The target is L-dopachrome isomerase from Negativicutes.

Target sequence: MPMIQVKVTTPLTAEQDVKIHDELTKAVVEVFHKPIDYVMVNVEPDSDLWMAGQKLAKGVYVSACLMGDMKNNDCDAFTARVCELFKQTLGIEGVHVYITFQTINQWGWDGKIL

Starting antibody Fv, with each chain numbered sequentially: VH: QVQLVQSGAEVKKPGSSVKVSCKASGGDINQFAISWVRQAPGQGLEWMGWIFRYPDKTNYAQKFQGRVIITADESSNTAYMELNSLKSEDTAVYYCAKRAGAVWEGGRLRLLRALDIWGQGTMVTVSS VL: DIVLTQTPLSLPVSLGDQASISCRSSQSLLDENGNTFLHWYLQKPGQSPKLLIYKVSNRASGVPDRFSGSGSGTDFTLKISRVEAEDLGVYFCSQSRPFSTITFGAGTKLELK

This is the structural model for those sequences.
């Protein structure tokens, strides 16, 4: 039930795609102390992101939905880790990365609500 | 490194209940399932059920459905297994074990699903 | 339920022997994503079980390379190339293919002749 959705401006190689999925999964597990078994990650490349009225050549939006409360310190640690990932992998600067965090209390899974 | 430490041995009468504790250290109980596995004297391993504390989801082996209750407490980082309506055939060592979801090996995330860390076991004797 | 059948139930050996233990599953342990969830545990006398091999052939941390696992679908084998005294005990195969359930084989006792 952690769900991480990513929109990134650039195309991804197969290697970059695997690395981003693996590292985002690891970040959710390690930063938020969640079981990997329930972590879902989606990465959409070639996204048309605009900031300050300008088209971003390199930018990322991340939507992090979790069940249960999130501490600000954990959200801050996740933000730092995600920004470093996209900087190292795609050369995207942190000023062009937004991350939103949302507590979702109702999750459907395996034919019923959790 | 995760460690699991279980409560001490118990002697119970038939028809009573037992509750065994399993305290985790070096890891967060929210991050992994805890399984309970028993072993009668001279016998094999028998899986009883598991809990993921997050999202507080349990599953029980059909043999124990209705008699076993597995719970977990985040604040104490401890899982519990309660077995009700005890019979002499419930005499066994009861283990808790941590399920590994995945590990990092060779720079890649590898799915695992095995029981990688086990508690020391708790002997429960049911006698009249 | 998925049933695991181990053979033999008892395997007497001399130190230095090669040993081979079979595990047969009533259903394929291969999932739709290409994972085969068959594991091996060793329980030494007086101890808790310890993970030895996961997903057919992957040695757990600290497990010597004289241990090897193989097989596919429903038929699996654990081999020990040269048995040492520390290898004595009961070997269990286990499956975790369903998300929420685990089953074990009956065990194979590796013991000195």
């Amino acid at each position: 039930m952690p769900m991480i959705q990513v929109k990134v401006t650039t195309p991804l190689t197969a290697e970059q795609d695997v690395k981003i999925h693996d590292e985002l999964t690891k970040a959710v597990v390690e930063v938020f102390h969640k079981p990997i078994d329930y972590v879902m990650v989606n990465v959409e490349p070639d996204s048309d992101l605009w900031m300050a009225g300008q088209k971003l050549a390199k930018g990322v939006y991340v939507s992090a939905c979790l069940m249960g409360d999130m501490k600000n310190n954990d959200c801050d640690a996740f933000t730092a880790r995600v920004c470093e990932l996209f900087k190292q992998t795609l050369g995207i600067e942190g000023v062009h990365v937004y991350i939103t965090f949302q507590t979702i209390n109702q999750w459907g899974w395996d034919g019923k609500i959790l | 490194q995760v460690q699991l430490v279980q409560s001490g041995a118990e002697v119970k009468k038939p028809g009573s209940s037992v509750k065994v504790s399993c305290k985790a250290s070096g890891g967060d109980i929210n991050q992994f399932a805890i399984s309970w596995v028993r072993q009668a004297p001279g016998q094999g391993l028998e899986w009883m059920g598991w809990i993921f504390r997050y999202p507080d989801k349990t599953n029980y082996a059909q043999k124990f459905q209705g008699r076993v209750i597995i719970t977990a407490d985040e604040s104490s980082n401890t899982a519990y297994m309660e077995l009700n309506s005890l019979k002499s055939e419930d005499t066994a060592v009861y283990y808790c074990a941590k399920r590994a979801g995945a590990v990092w090996e060779g720079g890649r995330l590898r799915l695992l699903r095995a029981l990688d860390i086990w508690g020391q076991g708790t002997m429960v004797t049911v006698s009249s | 339920d998925i049933v695991l059948t181990q053979t033999p139930l008892s395997l007497p050996v001399s130190l230095g022997d090669q040993a081979s233990i079979s595990c047969r599953s009533s259903q394929s342990l291969l999932d739709e994503n290409g994972n085969t969830f068959l594991h091996w545990y060793l329980q030494k006398p007086g101890q808790s079980p310890k993970l030895l091999i996961y997903k057919v052939s992957n040695r757990a941390s600290g497990v010597p390379d004289r241990f090897s696992g193989s097989g596919s679908g429903t038929d699996f084998t654990l081999k020990i190339s040269r048995v040492e005294a520390e290898d004595l005990g009961v070997y269990f195969c286990s499956q975790s293919r369903p998300f929420s359930t685990i089953t074990f084989g009956a065990g194979t006792k590796l013991e000195l002749k």

All structures and changes in binding described here are computational predictions, and none has been checked by measurement.

## Round 1: heavy-chain P55G

Heavy-chain P55, in CDR-H2, rests against target M1, Y38 and L114 and is replaced by glycine. The variant's predicted affinity is lower than that of the starting design, which remains the template for further replacements.

G55 makes no lasting contact with the target. Heavy-chain Y54 gains a hydrogen bond to target K34, and heavy-chain K57 reaches target W109. However, heavy-chain Q31 loses its hydrogen bond to the target V29 backbone, and heavy-chain F52 and W104 lose contact with target D37 and D22, respectively. The proline ring probably supplies both nonpolar surface and loop rigidity, neither of which glycine offers.

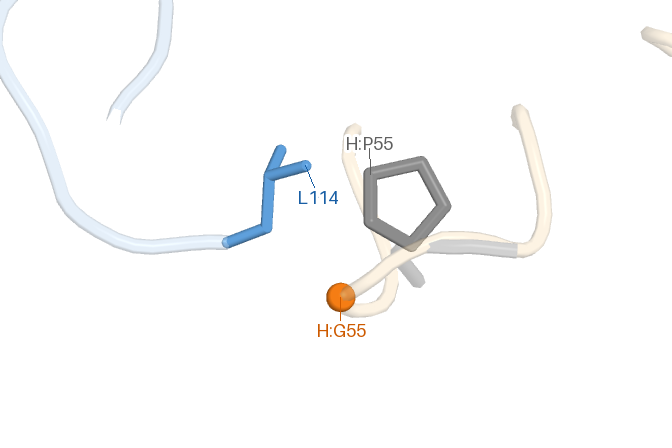
Heavy-chain P55G near target L114, with the old binder laid onto the new pose, the old side chain in gray, the new one in orange and the target in blue. In every panel, a dashed line is a polar contact in that particular model; some don't hold up in repeat predictions, and the text doesn't count them.

## Round 2: light-chain F99D

Light-chain F99, in CDR-L3, lies against target D37, Y38 and W109. Its replacement by aspartate is predicted to disfavor binding, and the template is kept.

D99 does not engage the target. New contacts elsewhere fail to compensate: heavy-chain K57 touches target W109 and forms a salt bridge with target D110, and heavy-chain R113 forms one with target D37. A short, charged side chain is probably a poor partner for the target's aromatic rings, and may also be repelled by D37.

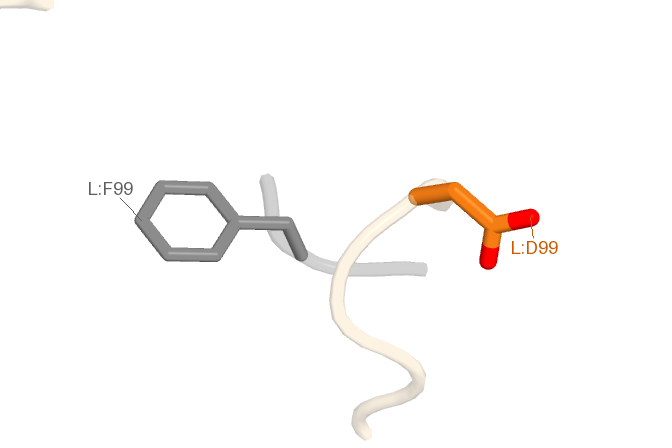
Light-chain F99D, with the old binder laid onto the new pose and no target residue near enough to be drawn.

## Round 3: heavy-chain N30S and F52N

Heavy-chain N30, in CDR-H1, only grazes target H33, K34 and P35, whereas heavy-chain F52, in CDR-H2, packs against target P35, D37 and Y38. After N30S and F52N together, the binder is expected to show a large loss in affinity. Neither is carried forward.

The variant cannot be placed reliably on the target, so its contacts are unknown. Exchanging a well-packed ring for a small polar amide is a plausible cause, but this round cannot separate the two replacements.

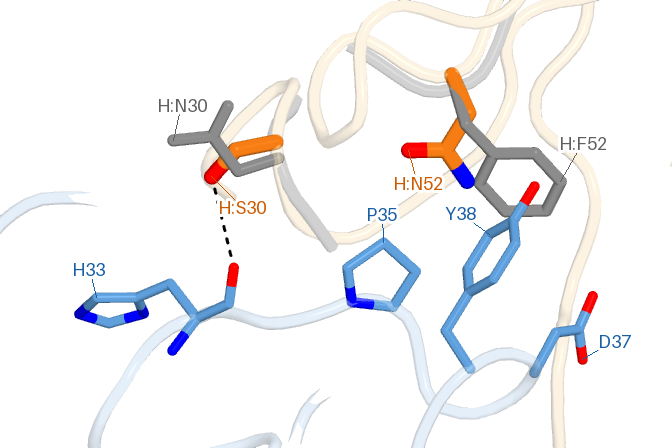
Heavy-chain N30S and F52N, with target H33, P35, D37 and Y38.

## Round 4: heavy-chain F52L

Heavy-chain F52 alone is replaced by leucine, at its site against target P35, D37 and Y38. Should the binder carry F52L, its affinity is predicted to fall, so the template retains phenylalanine.

L52 touches the same target residues, and the identity of its partners therefore does not explain the loss. A flat aromatic ring may fit against proline and tyrosine more closely than a smaller, branched side chain can.

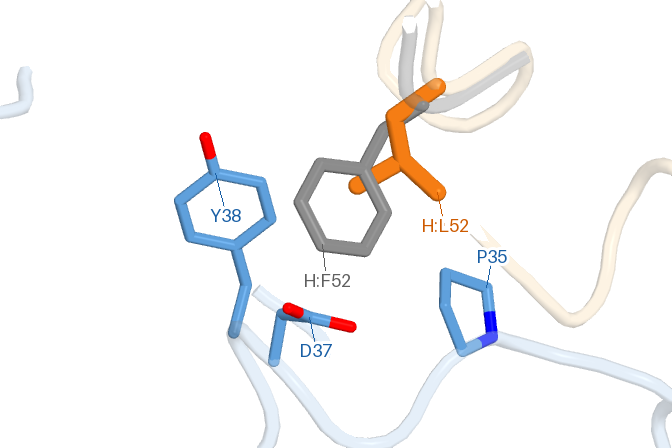
Heavy-chain F52L, with target P35, D37 and Y38.

## Round 5: heavy-chain L112V

Heavy-chain L112, in CDR-H3, has no persistent contact with the target and is shortened to valine. Following L112V, modelled binding is enhanced, and the variant becomes the template.

V112 also stays clear of the target, so direct contacts do not account for the gain. Valine's β-branching might restrict the long CDR-H3 loop to a more suitable shape.

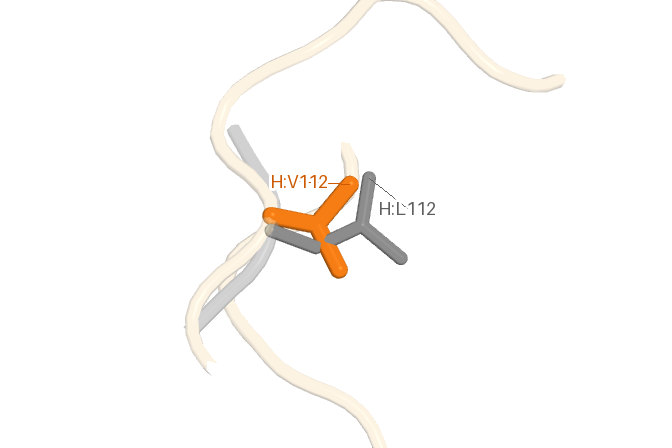
Heavy-chain L112V, with no target residue close enough to be drawn.

## Round 6: heavy-chain Q31M and R113Y

In the template, heavy-chain Q31 in CDR-H1 hydrogen-bonds to the backbone of target V29 and touches target H33. Heavy-chain R113, in CDR-H3, has no stable target partner. With Q31M and R113Y together, computed binding improves, and both join L112V in the template.

M31 gives up the hydrogen bond but packs against target V29 and H33, while Y113 settles against target D37. Heavy-chain D28 also gains a hydrogen bond to target H33. Flexible, nonpolar methionine may suit the valine surface, and tyrosine may extend the packing around D37, but the gain cannot be assigned to either replacement alone.

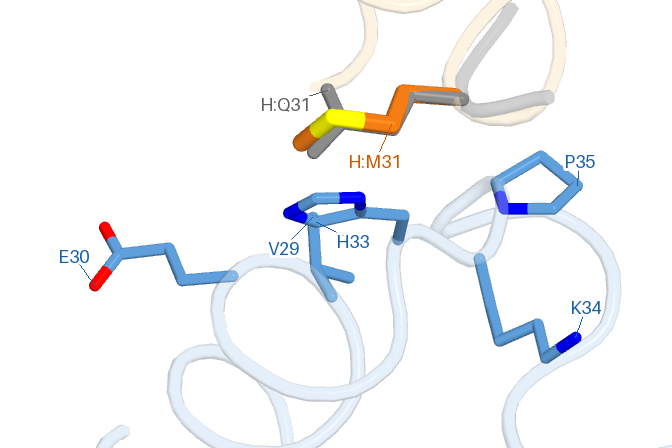
Heavy-chain Q31M, with target V29, E30, H33, K34 and P35.

## Round 7: heavy-chain V103I

Heavy-chain V103, in CDR-H3, makes no sustained contact with the target and is lengthened to isoleucine. The variant's predicted affinity is about the same as that of the template, which keeps valine.

I103 does not engage the target either. Both side chains are nonpolar and β-branched, so the extra carbon probably changes little in the loop.

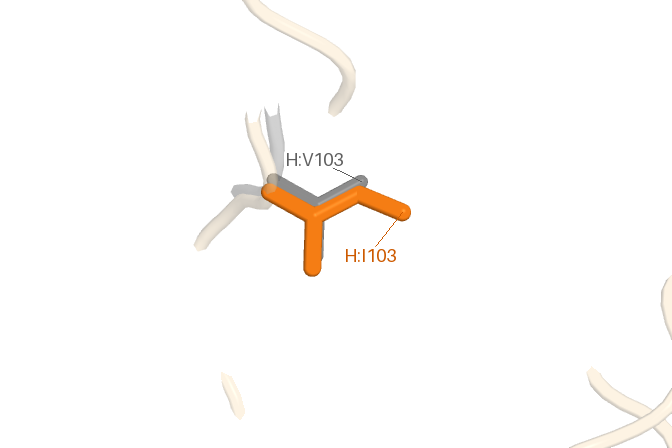
Heavy-chain V103I, with no target residue within drawing range.

## Round 8: heavy-chain W104Y

Heavy-chain W104, in CDR-H3, lies along a target helix, touching D22, E23 and K26. Its replacement by tyrosine has a roughly neutral influence on predicted binding and is not adopted.

Y104 exchanges that packing for a hydrogen bond to target E23. The new bond might offset the lost surface, or this charged face of the helix may simply depend little on the exact ring it meets.

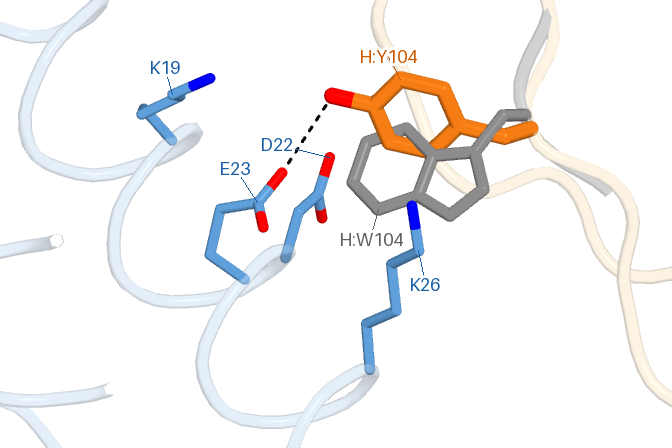
Heavy-chain W104Y, with target K19, D22, E23 and K26.

## Round 9: heavy-chain R53A

Heavy-chain R53 sits in CDR-H2 between the contacting residues F52 and Y54, but has no lasting target contact itself. After R53A, the binder is expected to gain affinity over the template, and the replacement is carried forward.

A53 makes no steady contact either, leaving the gain unexplained by the interface contacts. Removing a long, charged side chain might help the loop present its neighboring rings, or ease repulsion from nearby target K34.

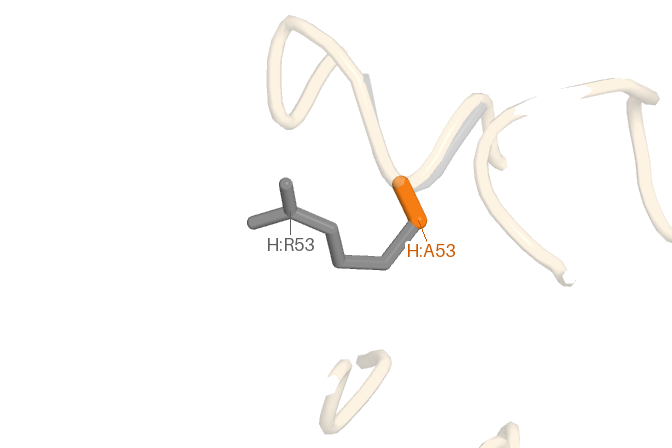
Heavy-chain R53A, with no target residue near enough to be shown.

## Round 10: heavy-chain W104F

Heavy-chain W104, still against target D22, E23 and K26, is now replaced by phenylalanine. Should the binder carry W104F, its predicted affinity holds about steady, and tryptophan stays in the template.

F104 retains only the contact with target K26 and has no hydroxyl to offer E23. Since tryptophan, tyrosine and phenylalanine fare similarly, neither the broad packing nor the hydrogen bond appears essential. Non-aromatic residues are untested here.

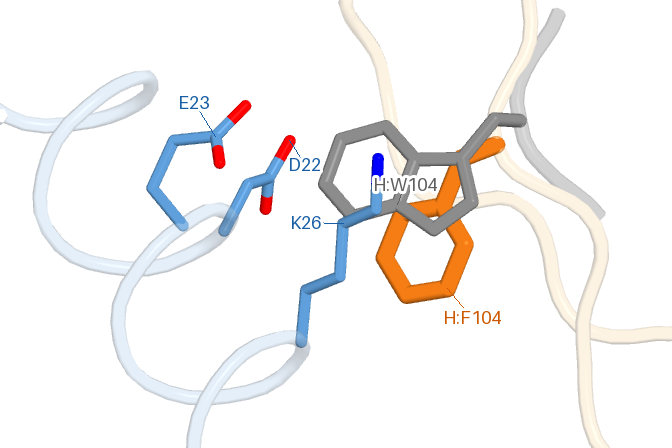
Heavy-chain W104F, with target D22, E23 and K26.

## Round 11: light-chain F99L

Light-chain F99, which contacts target D37, Y38 and W109, is replaced by leucine. Following F99L, modelled binding is reduced, and the template is unchanged.

L99 keeps the same partners, and heavy-chain Y113 additionally reaches target I36, so no missing contact explains the result. Taken with F99D, it suggests that nonpolar character alone is insufficient and that target Y38 and W109 are better matched by an aromatic ring.

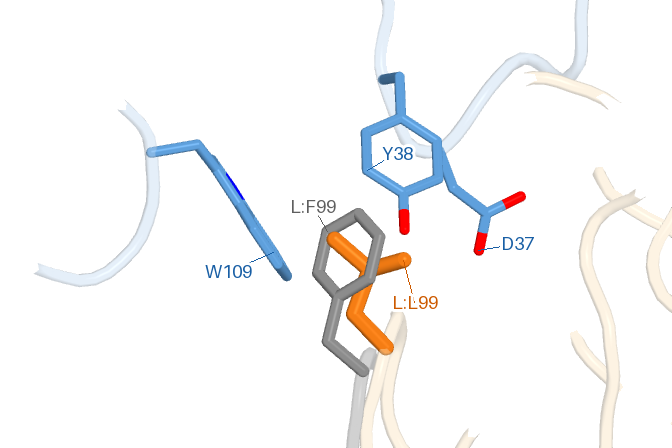
Light-chain F99L, with target D37, Y38 and W109.

## Round 12: heavy-chain F52A

Heavy-chain F52 is cut back to alanine, removing the ring that meets target P35, D37 and Y38. For this mutant, computed binding is greatly diminished, and the template keeps F52.

A52 only brushes target Y38. Heavy-chain D28 loses both its hydrogen bond and its packing with target H33, heavy-chain M31 loses target V29 and picks up K34, and heavy-chain Y113 gains a hydrogen bond to target D37. F52 thus seems to fill its own site while helping to position CDR-H1. The larger penalty for alanine than for leucine fits a need for bulk, and is consistent with round 3.

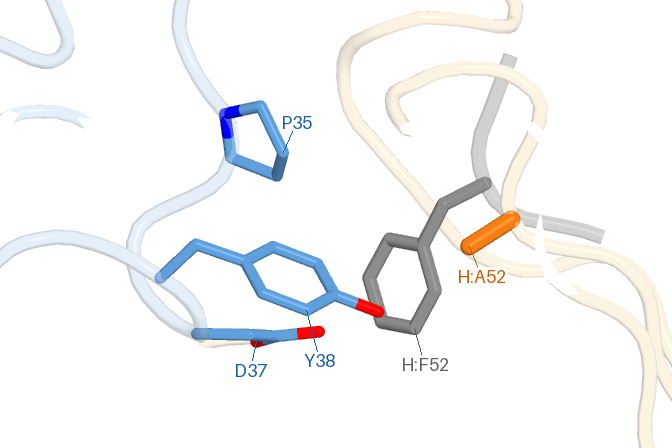
Heavy-chain F52A, with target P35, D37 and Y38.

## Round 13: heavy-chain R108Q

Heavy-chain R108, in CDR-H3, touches target V18 and forms a salt bridge with target D22. With glutamine in its place, predicted affinity is about equal to that of the template, which retains arginine.

Q108 makes only marginal contact with target D22. The salt bridge apparently contributes little overall, perhaps because water competes effectively for charges at the edge of an interface.

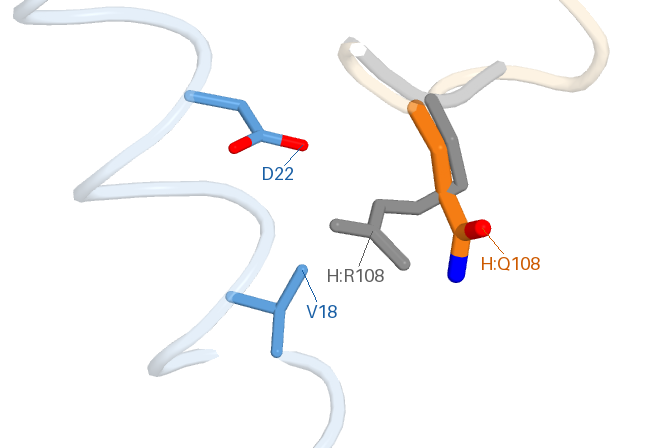
Heavy-chain R108Q, with target V18 and D22.

## Round 14: heavy-chain M31H

Heavy-chain M31 packs against target V29 and H33 and is replaced by histidine. M31H is predicted to disfavor binding, so methionine is retained.

H31 touches the same residues, but heavy-chain D28 loses its hydrogen bond to target H33. That bond is also absent with Q31 before round 6. Methionine may fit V29 while leaving D28 well placed, which a rigid, more polar ring does less well. This supports methionine over histidine without isolating its share of the round 6 gain.

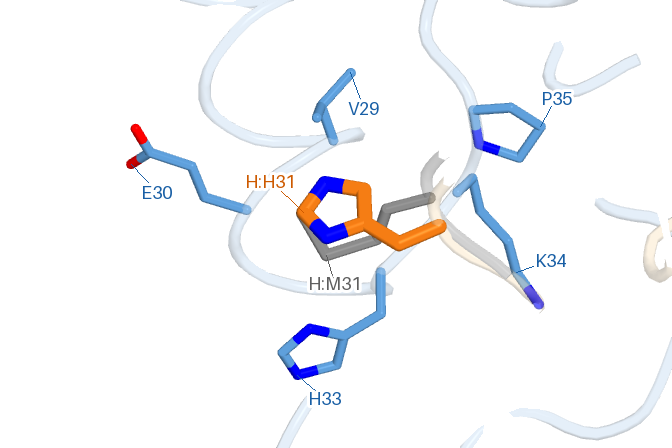
Heavy-chain M31H, with target V29, E30, H33, K34 and P35.

## Resulting design and target preferences

The best design is the template from round 9, carrying heavy-chain Q31M, R53A, L112V and R113Y. Its interface is modelled with confidence, and its predicted binding is far better than that of the starting design.

Final sequence: VH: QVQLVQSGAEVKKPGSSVKVSCKASGGDINMFAISWVRQAPGQGLEWMGWIFAYPDKTNYAQKFQGRVIITADESSNTAYMELNSLKSEDTAVYYCAKRAGAVWEGGRLRLVYALDIWGQGTMVTVSS VL: DIVLTQTPLSLPVSLGDQASISCRSSQSLLDENGNTFLHWYLQKPGQSPKLLIYKVSNRASGVPDRFSGSGSGTDFTLKISRVEAEDLGVYFCSQSRPFSTITFGAGTKLELK

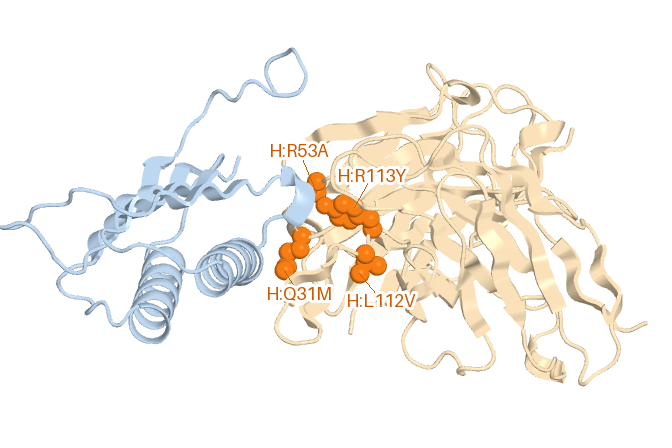
The whole final complex, with the target in pale blue, the binder in pale orange and side chains that differ from the start as orange spheres.

The predictions favor close packing around target P35, D37 and Y38. Phenylalanine is preferred at heavy-chain 52 and at light-chain 99, which also reaches target W109. Proline is preferred to glycine at heavy-chain 55, against target M1, Y38, M67 and L114. Methionine at heavy-chain 31, against target V29 and H33, is favored in combination with tyrosine at heavy-chain 113, against target D37.

Other heavy-chain contacts are present but untested by replacement. Y54 packs against target M1, K34, P35 and M67 and hydrogen-bonds to the M67 backbone, R99 forms a salt bridge with target D37, and L109 lies against target D22, T25 and I36.

The helix bearing target V18 through K26 appears more tolerant, accepting any of the tested rings at heavy-chain 104 and arginine or glutamine at 108. Away from direct contact, the predictions favor the smaller heavy-chain A53 and V112. They argue against shrinking either key phenylalanine, even to leucine, and against an acidic light-chain 99, glycine at heavy-chain 55 or histidine at heavy-chain 31.